# Fitting a helical minibinder to a charged, loop-rich surface

How can a helix hold on to a surface made mostly of loops, where acidic and basic side chains lie beside a small hydrophobic patch? Charged groups are already well solvated, so a binder must compensate them for the water it displaces. This site, on GTP-dependent dephospho-CoA kinase from Euryarchaeota, posed that problem. All structures and binding outcomes here were computed, and none was measured.

Target sequence: MALVLTEELRLKLKNPMGLLIEGDVKSVIDRLLPLIQDKRIISVGDVVSQNLIEHEIFPELVIVDGRNLRAEIGDNIDCDNTTTVENPQSEITGELWVAIERFFKDKTKRFKKILVEGEEDLAVMPAVLHGDGDTVVLYGQPERGVVIIEVTEDKKKEISEYLNEMEGDLWN

Starting binder: QIEEIEEIIEELKREMESVRKLMKRNDSPKHRKRMKYLKYQYAIAKKRLRREKRKARRRRESSSSSSSSSSSSSSQ

Predicted starting complex, target first:
Amino acid sequence: MALVLTEELRLKLKNPMGLLIEGDVKSVIDRLLPLIQDKRIISVGDVVSQNLIEHEIFPELVIVDGRNLRAEIGDNIDCDNTTTVENPQSEITGELWVAIERFFKDKTKRFKKILVEGEEDLAVMPAVLHGDGDTVVLYGQPERGVVIIEVTEDKKKEISEYLNEMEGDLWN
Amino acid sequence: QIEEIEEIIEELKREMESVRKLMKRNDSPKHRKRMKYLKYQYAIAKKRLRREKRKARRRRESSSSSSSSSSSSSSQ
């Protein structure tokens, strides 16, 4: 049970879904700081998550596949707050969707890691859809920088339209 | 809500100080992992507190206008 990315939507998603901040790691972090003040941070991707944590910026939800998030950064994230899901490339599975939804519904645990067996890139969309006005979603744009998405009603409508373009079904 | 978050922050401060003392006497990988974890939780709790205080201030600043709201809302 999964939503499957169409080729048409894949082309649309090559464009950043939010503000692209380009530059080296230090420059990007410095420019992010005023934008993320007091926000609930969701990070999608190993490299962006590692860079944030190394600069003492701590996401409340980290969605990674773990292939490039090793060493001491993995030690910051205790196993009791990790959920593992399967998510093949170009898909949003029901497992991934539910794990993200549960994070936003569970007020008792503040930090969570979702470890994705497969690809985590499309998790940005359900993360935005379930967030609120205090939420930002950060993801990496390879070889360019970091994209920040401020969660607004307009952005949720945009994301909902993308999700409606996908094929398949999350339930049944 | 704010008071509960403040209590969590104070508990985290005490735990970090306790681990800091243990590290001075016997620095080990286990203590370093514990400190990293506590710092992560502390940063999140502090940021959450700032968000909740900002929300509470905004509610107080807008409360006077609710009495002039045509009474169309069922509650405040």

The binder met the target through its second helix. Each trial mutated the parent, meaning the best binder so far.

## Trial 1: Lys33Leu

Binder Lys33, on helix 2, formed a salt bridge with target Asp75. With leucine, the modelled interface was about as good, and the parent was kept. The binder adopted a different pose, with Leu33 against target Phe58 and Asn76, so new packing may have offset the lost bridge.

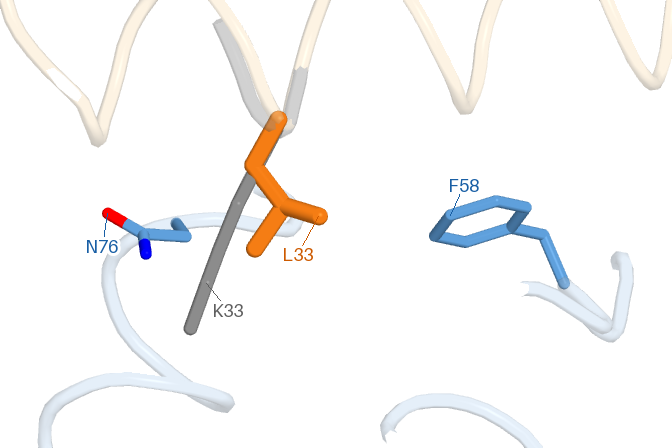
Lys33Leu near target Phe58 and Asn76, with the old binder overlaid on the new pose (old side chain gray, new orange, target residues blue). In every panel, a dashed line is a polar contact in that particular model; only those that persist from model to model count as bonds in the text.

## Trial 2: Arg48Glu

Binder Arg48 lay against target Arg110, another positive side chain. Reversing the charge left the modelled interface essentially level, and the mutation was dropped. Glu48 formed a salt bridge with that arginine, which binder Ile44 now also touched. Desolvation may have cancelled the benefit.

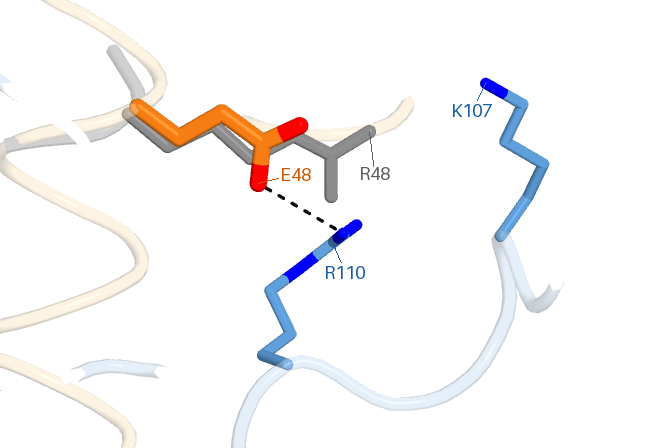
Arg48Glu beside target Lys107 and Arg110.

## Trial 3: Tyr37Ile

Binder Tyr37 rested against target Asp78. The modelled interface improved, and Ile37 was carried forward. Isoleucine touched the same aspartate, while binder Arg51 lost its packing with target Asp38 and binder Glu52 approached the like-charged target Asp134. These contacts did not explain the gain.

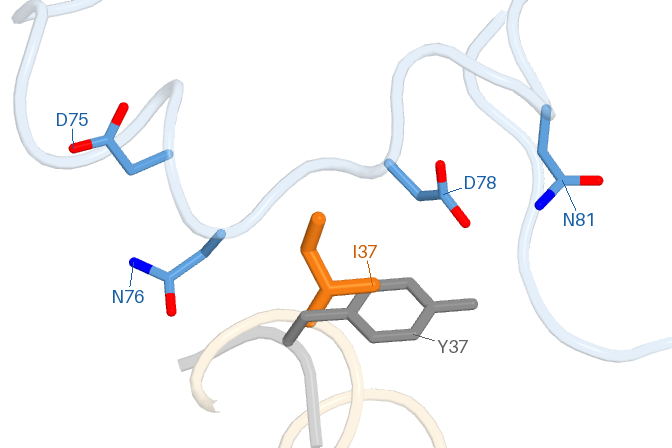
Tyr37Ile among target Asp75, Asn76, Asp78 and Asn81.

## Trial 4: Lys36Val

Binder Lys36 only grazed target Asp75 and Asn76. With valine the modelled interface deteriorated, so lysine stayed. Val36 packed against target Asn76, which binder Tyr40 ceased to touch. Removing a positive charge near acidic residues may have hurt, as may valine's low helix propensity.

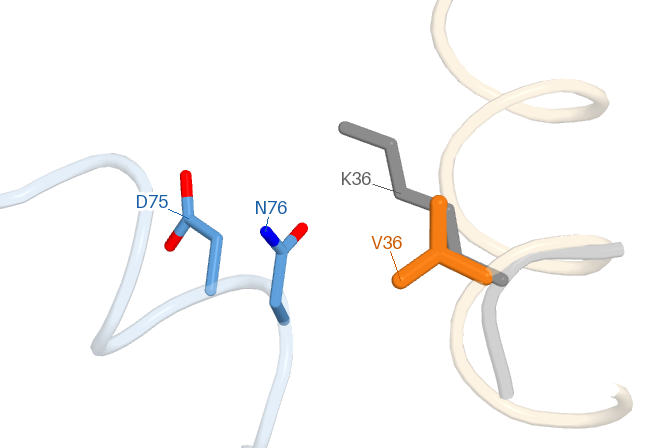
Lys36Val beside target Asp75 and Asn76.

## Trial 5: Lys47Leu

Binder Lys47 hydrogen-bonded to the backbone of target Ile36 and Lys39 and lay against target Asp38 and Lys39. The modelled interface deteriorated, and the parent stood. Leu47 made only glancing contact with target Asp38, suggesting that the hydrogen bonds were lost without compensation.

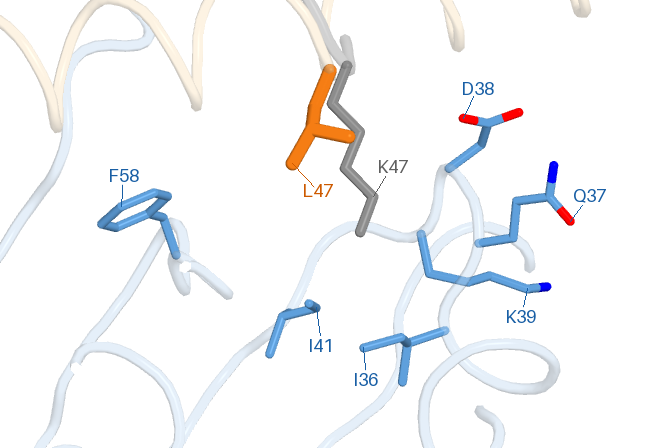
Lys47Leu near target Ile36, Asp38 and Lys39.

## Trial 6: Lys36Pro/Tyr40Phe/Ala43Lys

Binder Tyr40 contacted target Ile53, Phe58, Pro59, Asn76 and Phe111, and hydrogen-bonded to the Pro59 backbone. Binder Ala43 touched target Phe58, while binder Lys36 brushed target Asp75 and Asn76. The modelled interface deteriorated sharply, and the variant was discarded.

No reliable pose emerged. Proline disrupts helices, phenylalanine lacks tyrosine's hydrogen-bonding hydroxyl, and lysine could crowd alanine's snug position, but their effects could not be separated.

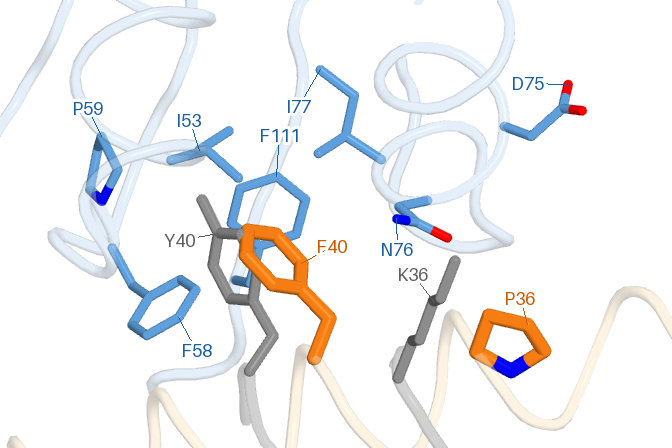
Tyr40Phe and Lys36Pro with target Phe58, Pro59, Asn76 and Phe111.

## Trial 7: Tyr40His

Binder Tyr40, on the hydrophobic patch and bonded to the target Pro59 backbone, was next mutated alone. Histidine improved the modelled interface and entered the parent. It retained the hydrogen bond and the packing with target Ile53, Phe58 and Phe111. Binder Arg34 gained a salt bridge to target Asp80, and binder Glu52 no longer sat near target Asp134. The smaller ring may have let the helix settle more favorably.

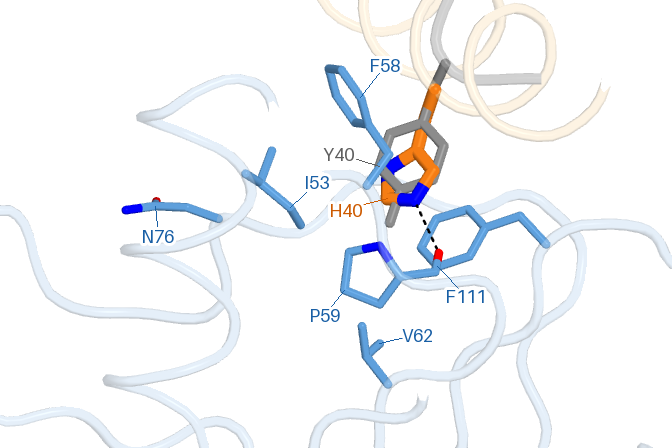
Tyr40His among target Ile53, Phe58, Pro59 and Phe111.

## Trial 8: Lys33Arg/Lys36Arg/Lys47Thr

In this parent, binder Lys33 leaned on target Asp78, which binder Lys36 scarcely reached. Binder Lys47 still bonded to the backbone of target Ile36 and Lys39. The modelled interface improved, and all three mutations were retained.

Both arginines formed salt bridges with target Asp78, while Thr47 touched target Asp38 without the former hydrogen bonds. The new bridges plausibly outweighed that loss, although none of these mutations was tested alone.

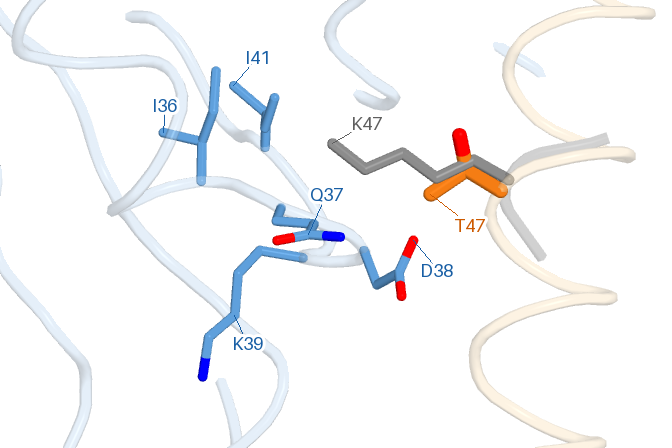
Lys47Thr near target Ile36, Asp38 and Lys39.

## Trial 9: His40Phe/Arg48Lys/Arg50Ala

Binder His40 held the hydrophobic patch and the target Pro59 backbone, binder Arg48 touched target Lys109, and binder Arg50 paired with target Asp38. A large deterioration of the modelled interface followed, and the parent remained. The variant could not be placed with confidence. Removing both a hydrogen-bond donor and a salt bridge was a possible cause.

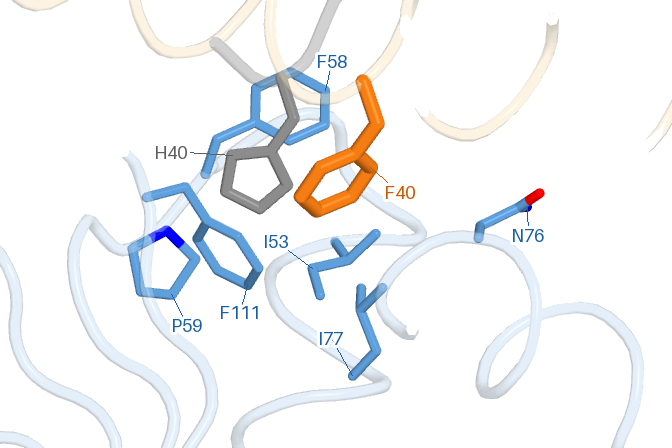
His40Phe among target Ile53, Phe58, Pro59 and Phe111.

## Trial 10: Ser62Ala

Binder Ser62, farther along helix 2, had no persistent target contact. The modelled interface held steady, and serine was kept. Binder Arg50 gained packing against target Asp38, but Ala62 found no partner, probably because it lay outside the interface.

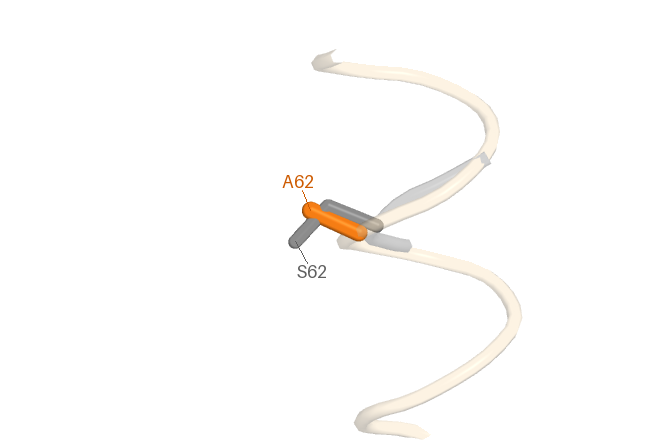
Ser62Ala, with no target residue near enough to draw.

## Trial 11: Gln41Arg/Arg50Met/Arg54Glu

Binder Gln41 lay against target Phe111 and hydrogen-bonded to its backbone, while binder Arg50 and Arg54 formed salt bridges with target Asp38. The modelled interface deteriorated greatly, and none of the mutations was kept. With no dependable pose, the cause remained uncertain. Methionine cannot form a salt bridge, glutamate would repel the aspartate, and arginine may not fit where glutamine did.

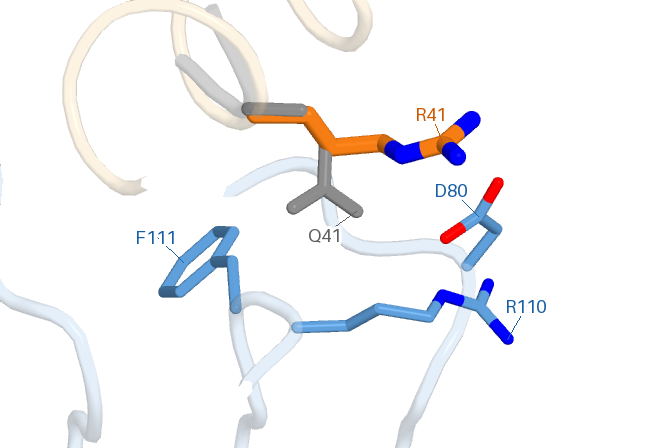
Gln41Arg, overlaid on the parent's pose, near target Asp80, Arg110 and Phe111.

## Trial 12: Met23Arg

Binder Met23, on helix 1, made no lasting contact with the target. The modelled interface neither improved nor deteriorated appreciably, so the parent stood. Arg23 also lacked a steady partner, suggesting that positive charge added little away from the site.

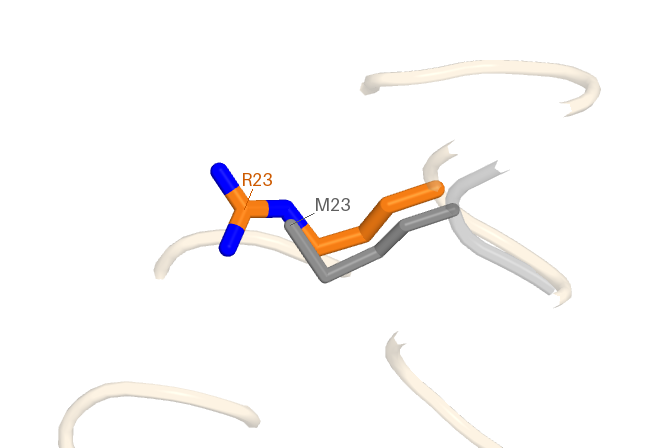
Met23Arg, with no target residue within drawing range.

## Trial 13: Ser74Ile

Binder Ser74, near the C-terminus, did not consistently touch the target. Isoleucine made little difference to the modelled interface and was not adopted. It found no regular partner either, which probably explained the result, although binder Gln41 lost its packing against target Phe111.

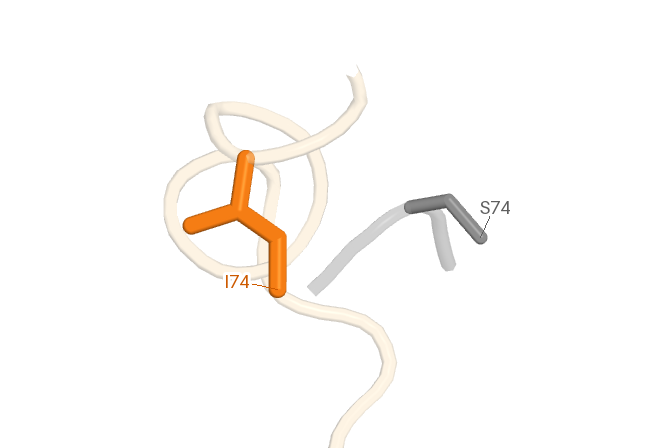
Ser74Ile, with the old binder overlaid on the new pose and no target residue nearby.

## Trial 14: Arg33Gln/Arg51Phe/Arg54Ala

Binder Arg33 and Arg54 paired with target Asp78 and Asp38, respectively. Binder Arg51, though close to the like-charged target Arg40, bridged target Glu60 and Asp134 and hydrogen-bonded to the target Asp38 backbone. The modelled interface deteriorated severely, leaving the parent in place. No trustworthy pose was found, likely reflecting the combined removal of salt bridges at both ends of the interface.

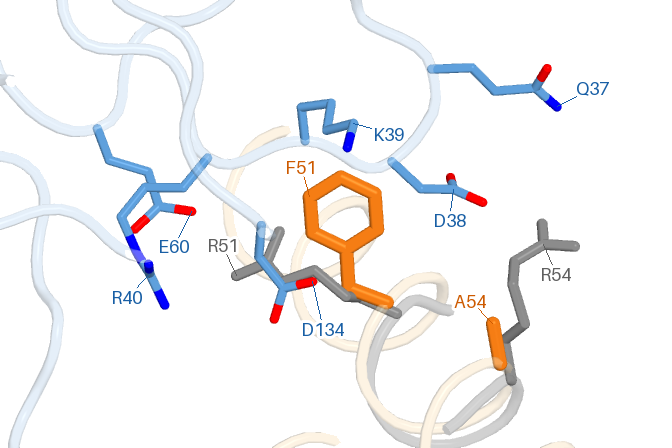
Arg51Phe and Arg54Ala, overlaid on the parent's pose, near target Asp38, Arg40, Glu60 and Asp134.

## Trial 15: Gln41Leu

Binder Gln41, the packing and hydrogen-bonding partner of target Phe111, was now mutated alone. The modelled interface deteriorated steeply, and glutamine stayed. The variant had no convincing pose. Leucine is similar in size but its side chain cannot hydrogen-bond, which suggested that the amide's bond to the target backbone mattered.

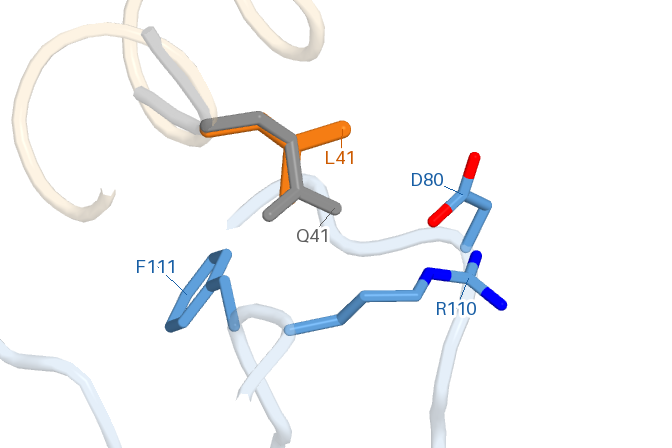
Gln41Leu, overlaid on the parent's pose, near target Asp80, Arg110 and Phe111.

## Trial 16: His40Tyr

Binder His40 touched target Ile53, Phe58 and Phe111 and bonded to the target Pro59 backbone. Restoring tyrosine made the modelled interface deteriorate sharply, so histidine remained.

Tyr40 preserved those local contacts. However, binder Arg33 lost its packing with target Asp78, and binder Arg34 and Arg36 lost their bridges to target Asp80 and Asp78, respectively. Consistent with trial 7, the longer side chain may have held this stretch of helix away from the acidic loop.

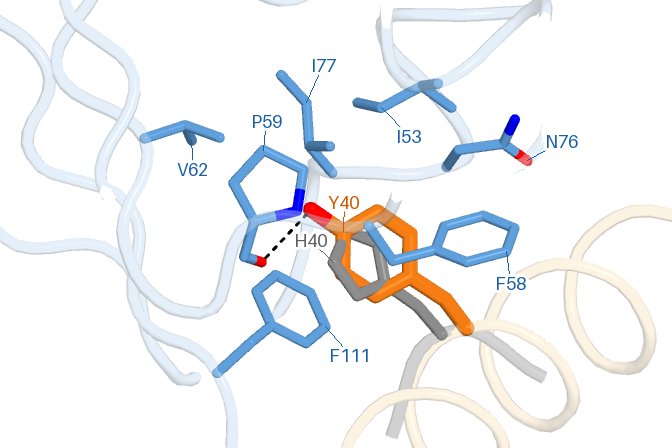
His40Tyr among target Ile53, Phe58, Pro59 and Phe111.

## What this target wants from a binder

The best design came from trial 8 and carried Lys33Arg/Lys36Arg/Tyr37Ile/Tyr40His/Lys47Thr. Its interface was confidently modelled and greatly improved over the start.

Final binder: QIEEIEEIIEELKREMESVRKLMKRNDSPKHRRRMRILKHQYAIAKTRLRREKRKARRRRESSSSSSSSSSSSSSQ

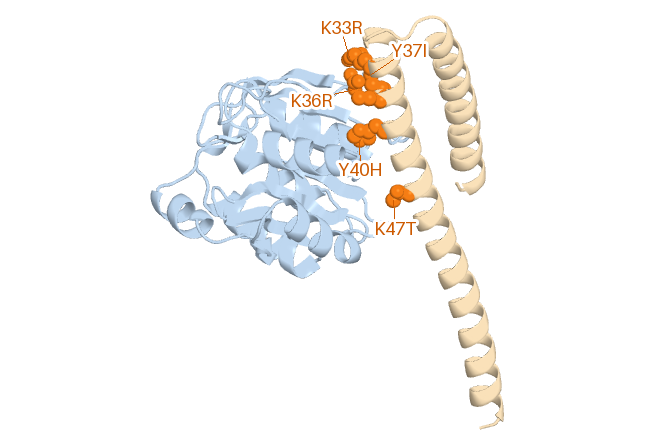
The final complex, with the target pale blue, the binder pale orange and side chains differing from the start as orange spheres.

At the center of the interface, the predictions favored side chains that both packed and hydrogen-bonded to exposed backbone: binder His40 on the hydrophobic patch, bonded to target Pro59, and binder Gln41 at target Phe111. Aliphatic residues surrounded them, with binder Ile37 along target Asp78 to Asp80, binder Ala43 on target Phe58, and binder Ile44 on target Pro59, Glu60 and Phe111.

On the flanks, the predictions favored positive side chains. Binder Arg33, Arg34 and Arg36 engaged target Asp78 and Asp80, while binder Arg50, Arg51, Arg54 and Lys55 engaged the cluster of target Asp38, Glu60 and Asp134. Support for these came from contacts and combined mutations, so their individual worth remained uncertain.

The predictions disfavored valine at binder position 36, leucine at 41 or 47, and tyrosine in place of histidine at 40. They also disfavored every combination that put phenylalanine at 40 or stripped away flanking arginines.